# Fitting a minibinder to a greasy site on a cyclase/dehydrase

Nonpolar side chains gain from being hidden from water, but they offer few directional bonds to hold a partner in place. That is the problem at this site on a cyclase/dehydrase from Actinomycetes, where a helix, loops and strands present a largely hydrophobic surface with scattered polar groups.

The target sequence is: MADESTQSIVVDAPAEQIMAVIADFAAYPTWAAAVKQTEVLSRFEDGRGEQVTFTLDAGPFKDVYTLAYDWADDGLSVDWNLVKGQMQRSQKGRYALSEANGRTTVTYTLSVQLVVPMIGLFRRKAEKMVMDTALKELKRRVEQH

The starting binder, with 63 residues and three helices, is: DEEELKKILEFAKKDPDLMNLLKEIADYIIDEFKKNGDASPEEVYELIFQQFYAVAMLVALNQ

The predicted pose of the binder on its target:
Amino acid sequence: MADESTQSIVVDAPAEQIMAVIADFAAYPTWAAAVKQTEVLSRFEDGRGEQVTFTLDAGPFKDVYTLAYDWADDGLSVDWNLVKGQMQRSQKGRYALSEANGRTTVTYTLSVQLVVPMIGLFRRKAEKMVMDTALKELKRRVEQH
Amino acid sequence: DEEELKKILEFAKKDPDLMNLLKEIADYIIDEFKKNGDASPEEVYELIFQQFYAVAMLVALNQ
């Protein structure tokens, strides 16, 4: 998509292990620096989170937002979109996992529109910075397990 | 406001890539106003501040 930003990283782990970390929202505050708190509002029949509220507290910036998740049956991707948020107008995201030789390429696709308008070029650059940080933290978390 | 700008810049100092992006934003906006010169200094400042806040907020989502 023309308005989406994409970034990838290679993680030395099977896809199943990575997806399990992505799905463990209660643990996010222990490894995702910006996340202060999570609350799983609802769950699918298999126990994975359907709607999750995140509390962000990063320096002068605070936000509380709720994402709705859609987990692929094959365990190789997950999509989400914004249900509501104080500072965000919309968010769409995706992790897609491709495993080969005991290593997995994690591709993160993200599009965020804040309530404050942004110049598109700079929005895309900011999204890539966000995704790079998130992917590095995910890699570190997974590889230290 | 000036106090909020100071907080944004203190946050951005911790991340050289973010600080460089903020510089790019300011340069871009100033250059656009030089080319299309109808905005007041106050309008230029307010646009720069708005973009600084929005970009730093977006980046902070994963700090």

Every structure and outcome here is predicted by computation, and none has been measured. Each design mutates the best binder so far and is compared with it.

## Gln51 to Phe, Ala54 to Phe, Leu61 to Met

Three mutations are made in binder helix 3. Gln51 hydrogen-bonds to the backbone of target Pro117 and Ile119, Ala54 rests on target Val116 and Met118, and Leu61 meets target Leu56. The predicted outcome for binding is a steep decline. No reliable complex emerges, perhaps because phenylalanine cannot replace those hydrogen bonds or fit where alanine sits.

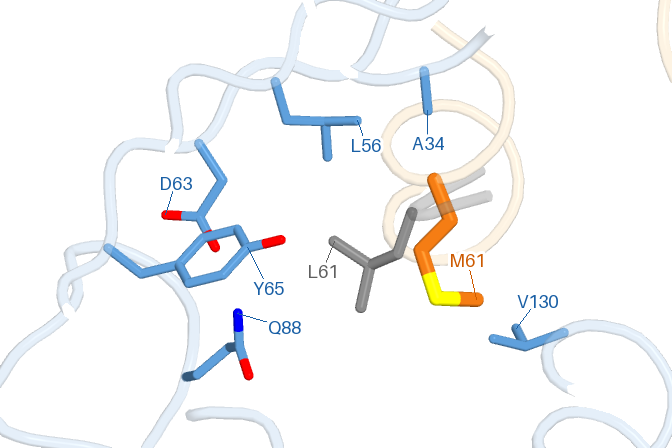
Leu61 to Met, overlaid on the earlier pose near target Leu56 and Tyr65, with the old side chain gray, the new one orange and target residues blue. These views use one predicted model apiece and draw its polar contacts as dashes; the description keeps to bonds found in a majority of the models.

## Ile29 to Met, Gln51 to Trp, Ala54 to Gln, Met57 to Phe

Ile29, in binder helix 2, touches target Ile119, on the loop that binder Gln51 and Ala54 also hold. Met57, in helix 3, reaches target Phe61, Met87 and Leu114. We'd expect this variant to bind far more weakly than the starting design. Its placement is uncertain, and three enlarged side chains may crowd helix 3 off the surface.

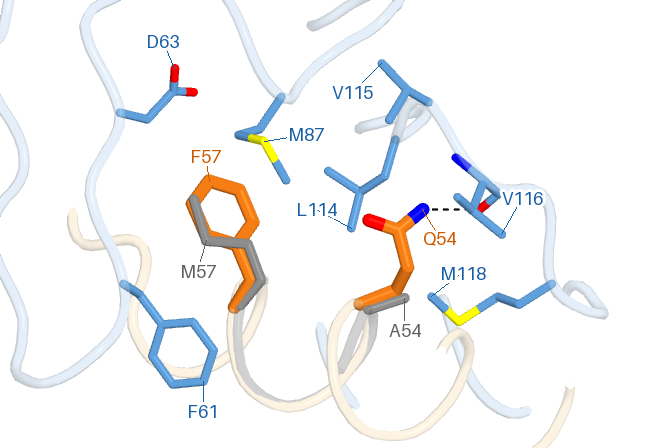
Met57 to Phe and Ala54 to Gln, near target Phe61, Met87 and Val116.

## Ile8 to Lys, Phe11 to Leu, Leu58 to Ile, Ala60 to Ser

In binder helix 1, Ile8 grazes target Phe61 and Phe11 covers the target's Ala58 to Phe61 stretch. In helix 3, Leu58 contacts target Val112, Met118 and Ala126, while Ala60 meets target Phe61. The affinity forecast is a large decline from the starting design, with no dependable pose. Added polarity beside the target's aromatic ring is one possible cause.

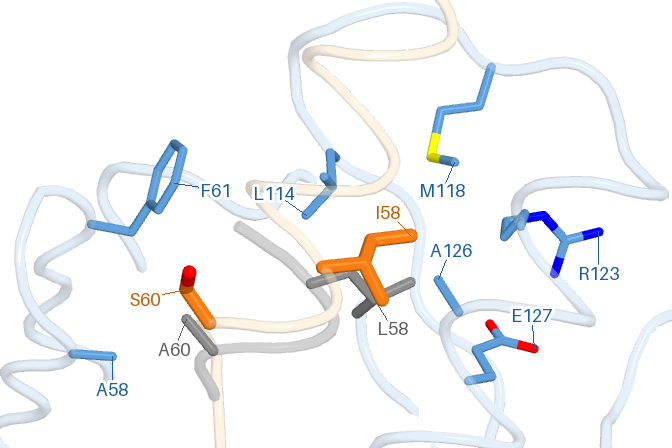
Leu58 to Ile and Ala60 to Ser, near target Phe61, Met118 and Ala126.

## Met57 to Ala

Binder Met57 extends its long side chain against target Phe61, Met87 and Leu114. Given alanine here, the model expects improved binding. Only the contact with target Phe61 remains, so the gain may come from relieved crowding, which would also fit the earlier decline involving phenylalanine here. This becomes the best design so far.

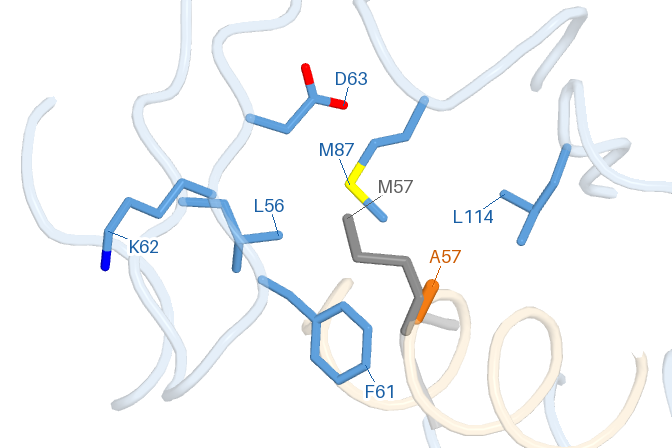
Met57 to Ala, beside target Phe61, Met87 and Leu114.

## Leu21 to Ile

Binder Leu21, which lies in helix 2 against target Lys125, Ala126 and Met129, is swapped for its isomer. The predicted outcome is essentially no change. Isoleucine loses target Ala126 but keeps the other two, and small contact gains elsewhere may compensate. Leucine stays.

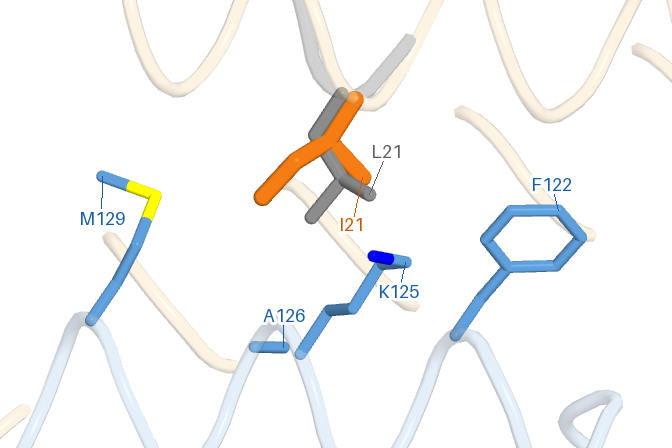
Leu21 to Ile, facing target Lys125, Ala126 and Met129.

## Glu24 to Tyr, Gln51 to Ile, Ala54 to Ile, Ala57 to Tyr

Glu24, in binder helix 2, touches target Phe122 and forms a salt bridge with target Lys125. Binder Gln51 and Ala54 hold the loop around target Met118, and Ala57 meets target Phe61. We'd expect much weaker binding than for the best design so far. No convincing pose is found, plausibly because polar anchors disappear while two small side chains become bulky.

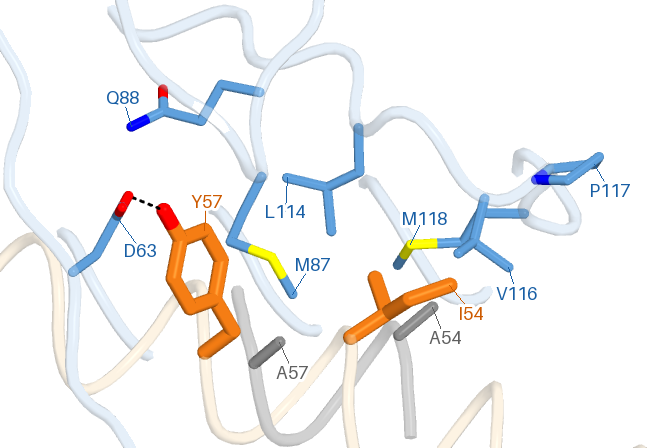
Ala54 to Ile and Ala57 to Tyr, near target Met87, Val116 and Met118.

## Glu24 to Arg, Ile25 to Val, Ala60 to Tyr

Binder Glu24 pairs with target Lys125, its neighbor Ile25 leans on target Phe122, and Ala60 sits against target Phe61. Predicted affinity falls sharply. Arginine puts a positive charge close to that lysine, likely turning attraction into repulsion. Valine keeps its contact and tyrosine adds target Ala58, but binder Lys7 and Leu18 lose contacts, so charge may not be the whole story.

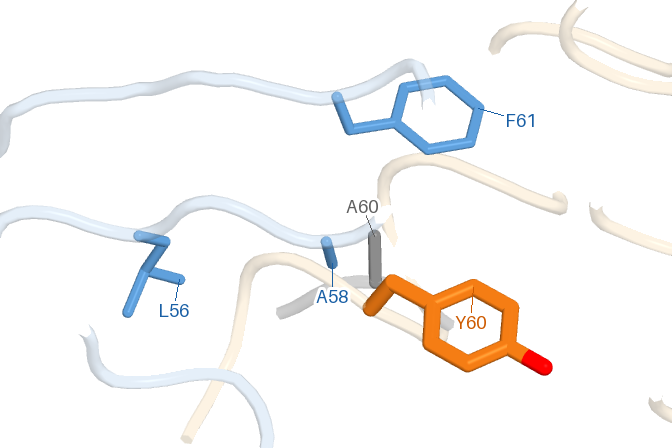
Ala60 to Tyr, beside target Leu56, Ala58 and Phe61.

## Phe11 to Trp, Ala56 to Val, Leu58 to Ala

Binder Phe11 and helix 3's Ala56 both touch target Phe61, while Leu58 nestles among target Val112, Met118, Ala126 and Glu127. Given these mutations, the model expects greatly diminished binding. Valine keeps target Phe61, tryptophan trades it for target Gly59, and the new alanine only skims its surroundings. The space vacated by leucine is a likely cost.

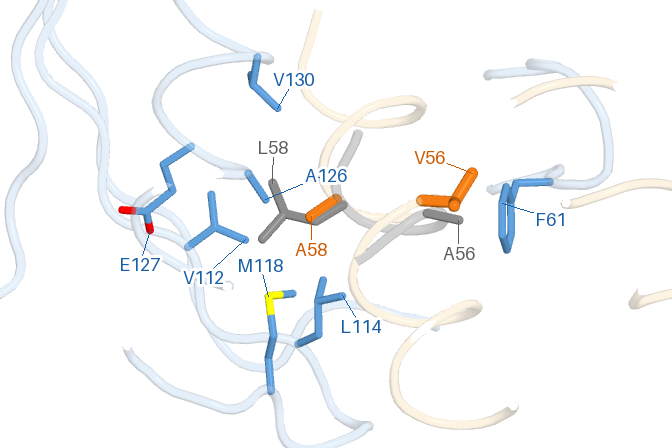
Leu58 to Ala and Ala56 to Val, near target Phe61, Val112 and Met118.

## Leu21 to Arg, Glu24 to Gln, Ile29 to Met, Leu58 to Ile

Four binder residues change: Leu21 and Glu24 beside target Lys125, Ile29 on target Ile119, and Leu58 against target Val112 and Met118. The computed outcome is a severe decline, without a trustworthy pose. Adding a positive charge near the lysine while removing a negative one may contribute.

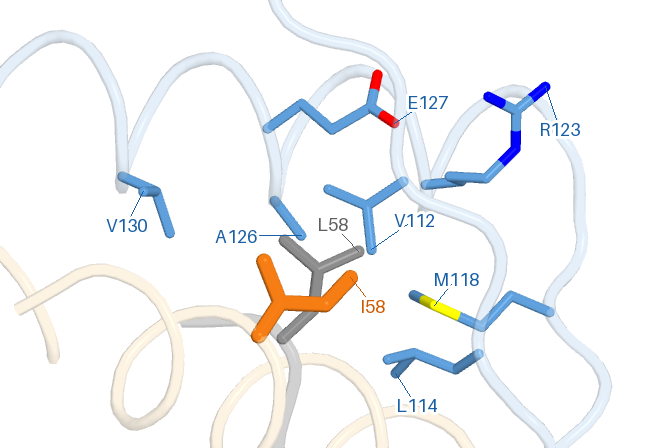
Leu58 to Ile, among target Val112, Met118 and Ala126.

## Leu21 to Phe, Phe52 to Ile, Val55 to Ala

Binder Leu21 touches target Lys125, Ala126 and Met129. In helix 3, Phe52 has no lasting target contact and Val55 meets target Met118. We'd expect stronger binding than for the best design so far. The new ring keeps leucine's partners and adds target Phe122, while Ala55 only brushes the target and Ile52 makes no steady contact. The ring may cover the target helix better, with alanine making room, though neither effect is isolated. All three mutations carry forward.

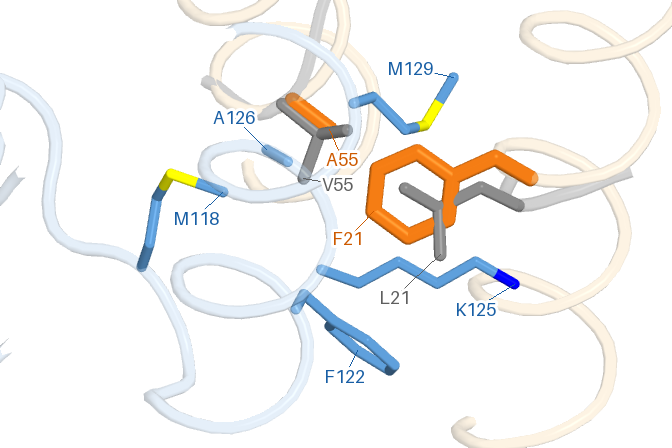
Leu21 to Phe and Val55 to Ala, near target Met118, Phe122 and Met129.

## Asp17 to Phe, Gln50 to Met, Asn62 to Thr

Asp17 in binder helix 2 grazes target Met129, Gln50 in helix 3 touches target Val116, and Asn62 in the tail meets target Val130. The affinity forecast is a decline. Each replacement keeps the same partner, and although binder Leu58 loses target Leu114, the contacts offer no clear explanation.

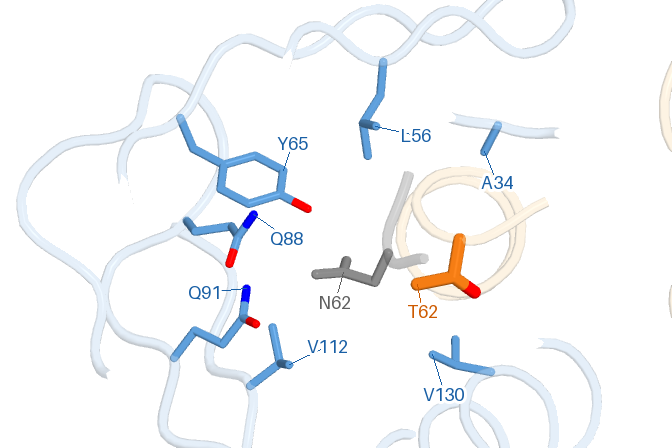
Asn62 to Thr, near target Tyr65, Gln91 and Val130.

## Phe11 to Tyr

Binder Phe11 lies across target Ala58, Gly59, Pro60 and Phe61. Given tyrosine, the model expects about the same binding. The ring still covers the first three, which suggests the added hydroxyl is tolerated. Phenylalanine is retained.

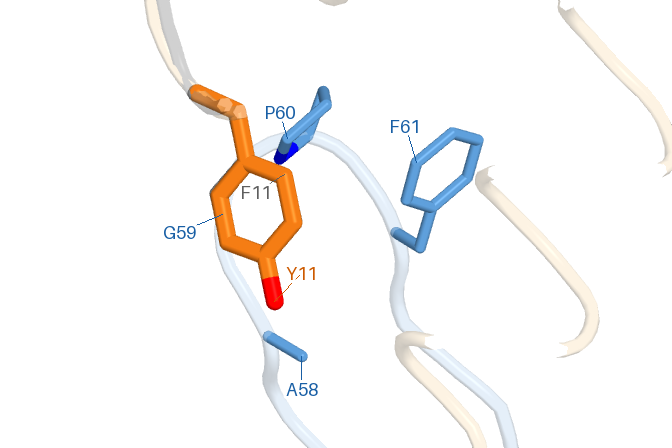
Phe11 to Tyr, beside target Ala58, Gly59, Pro60 and Phe61.

## Leu61 to Phe

An aromatic ring replaces binder Leu61, which now touches target Leu56 and Met87. The predicted outcome for binding is a decline. The ring keeps both partners and adds target Asp63, Gln88 and Leu114. More contact need not mean a better fit: it may crowd the site or screen polar groups from water.

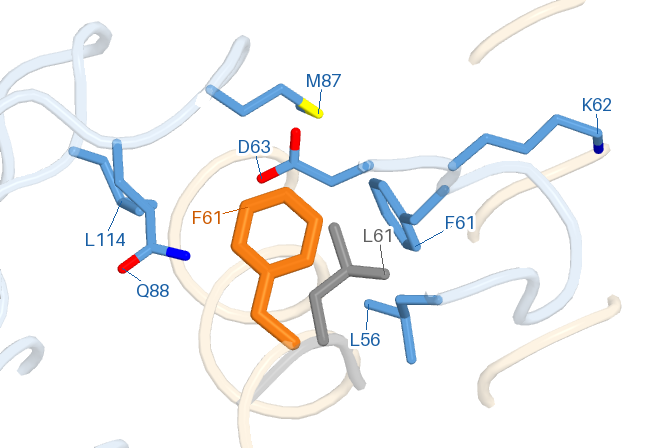
Leu61 to Phe, among target Leu56, Asp63, Met87 and Gln88.

## Asn36 to Lys

Asn36, in binder helix 2, has no consistent contact with the target. We'd expect the lysine variant to bind on par with the best design so far. Lysine finds no partner either, which probably explains the tie. Elsewhere, binder Gln63 gains a hydrogen bond to target Tyr65 and binder Leu58 loses target Val112. The mutation is not kept.

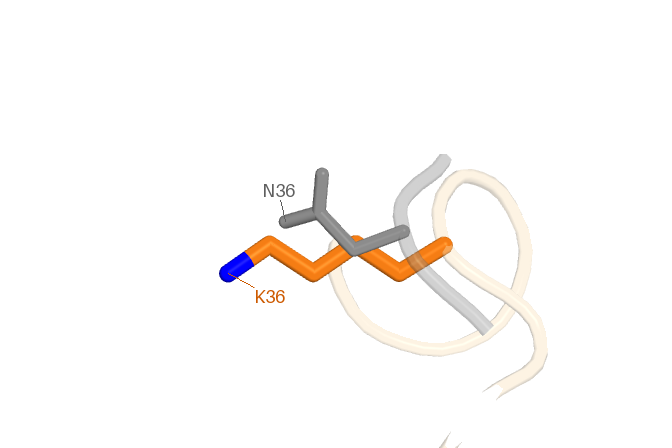
Asn36 to Lys, with no target residue near enough to draw.

## Val59 to Leu

Val59, in binder helix 3, rests on target Ala126 and Met129. Predicted affinity shows no real departure from the best design so far. Leucine also reaches target Val130, so there seems to be room for a longer aliphatic chain but little reward. Valine stays.

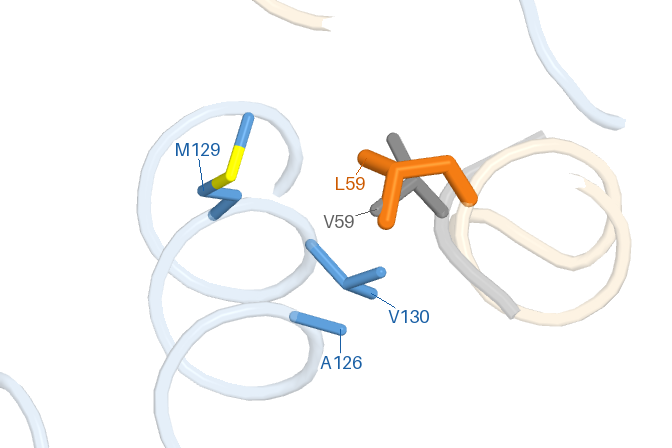
Val59 to Leu, against target Ala126, Met129 and Val130.

## Asp17 to Met, Phe21 to Gln, Asn62 to Trp

All three binder residues face the target helix: Asp17 brushes its Met129, Phe21 spans its surface from Phe122 to Met129, and Asn62 meets its Val130. Given these mutations, the model expects much poorer binding and cannot place the binder reliably. Losing the hydrophobic ring and adding bulk to the tail could both matter.

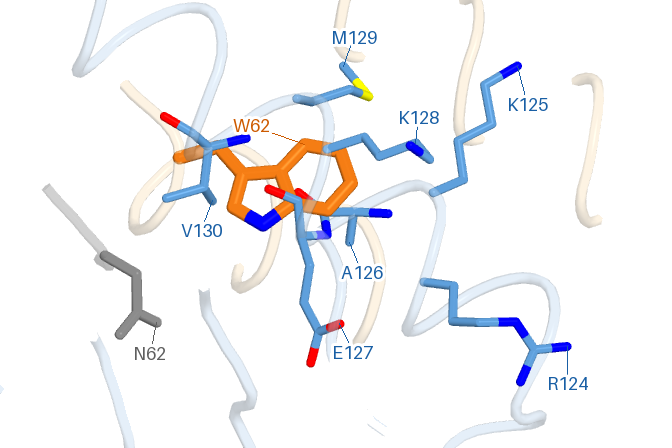
Asn62 to Trp, overlaid on the earlier pose near target Met129 and Val130.

## Phe11 to Gly, Phe21 to Tyr, Val59 to Thr

Changes are made to binder Phe11, on the loop around target Pro60, and to Phe21 and Val59, which share target Ala126 and Met129. The computed outcome is a large decline, leaving the pose unresolved. Glycine removes a ring and may loosen helix 1, while two new hydroxyls may be costly to bury.

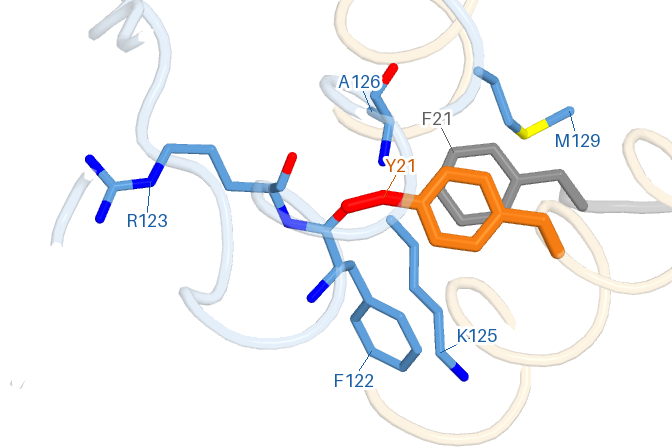
Phe21 to Tyr, beside target Phe122, Lys125 and Met129.

## Asp1 to Ser, Glu4 to Met, Ala26 to Pro, Ser40 to Thr

None of these binder residues steadily touches the target: Asp1 starts the chain, Glu4 is in helix 1, Ala26 in helix 2 and Ser40 in a loop. We'd expect this variant to bind more strongly than the best design so far. Only Met4 gains a partner, target Pro60, while binder Phe11 loses target Phe61. Methionine against the proline ring may extend the hydrophobic patch, but its share is untested. The contacts don't explain the other mutations, including a proline that would usually strain a helix. All four are kept.

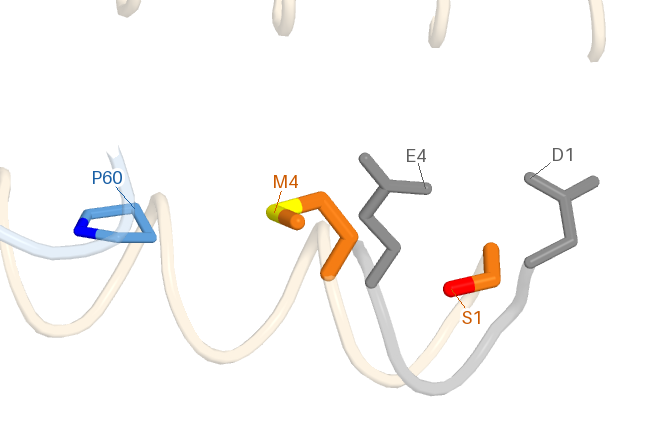
Glu4 to Met and Asp1 to Ser, with target Pro60.

## What this target wants from a binder

The best design overall is: SEEMLKKILEFAKKDPDLMNFLKEIPDYIIDEFKKNGDATPEEVYELIFQQIYAAAALVALNQ

It combines Met57 to Ala; Leu21 to Phe, Phe52 to Ile and Val55 to Ala; and Asp1 to Ser, Glu4 to Met, Ala26 to Pro and Ser40 to Thr. It is predicted to bind far better than the start, with a confidently modelled interface.

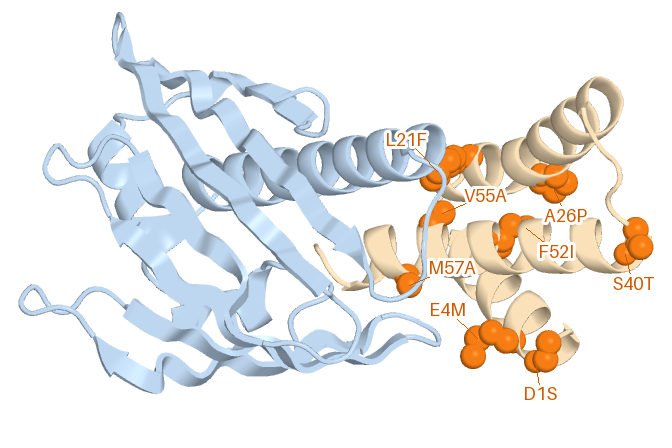
The final complex, with the target pale blue, the binder pale orange and side chains that differ from the start as orange spheres.

The predictions favor a helix 3 that mixes small and large side chains. Alanines at binder positions 54, 56, 57 and 60 lie close against the target, Leu58 reaches between target Val112, Met118 and Ala126, and Leu61 meets target Leu56. Valine or leucine suits binder position 59.

On the flanks, they favor binder Phe21 against the target helix and phenylalanine or tyrosine at position 11, joined by Met4, over target Pro60. Two polar anchors persist: binder Gln51 on the backbone of target Pro117 and Ile119, and binder Glu24 opposite target Lys125.

Single mutations argue against methionine at binder position 57 and phenylalanine at 61. Less certainly, because the evidence comes from combined mutations, the predictions favor avoiding bulk at 54 and 60, a shortened or beta-branched residue at 58, polar groups at 21, positive charge near target Lys125, and the loss of either polar anchor.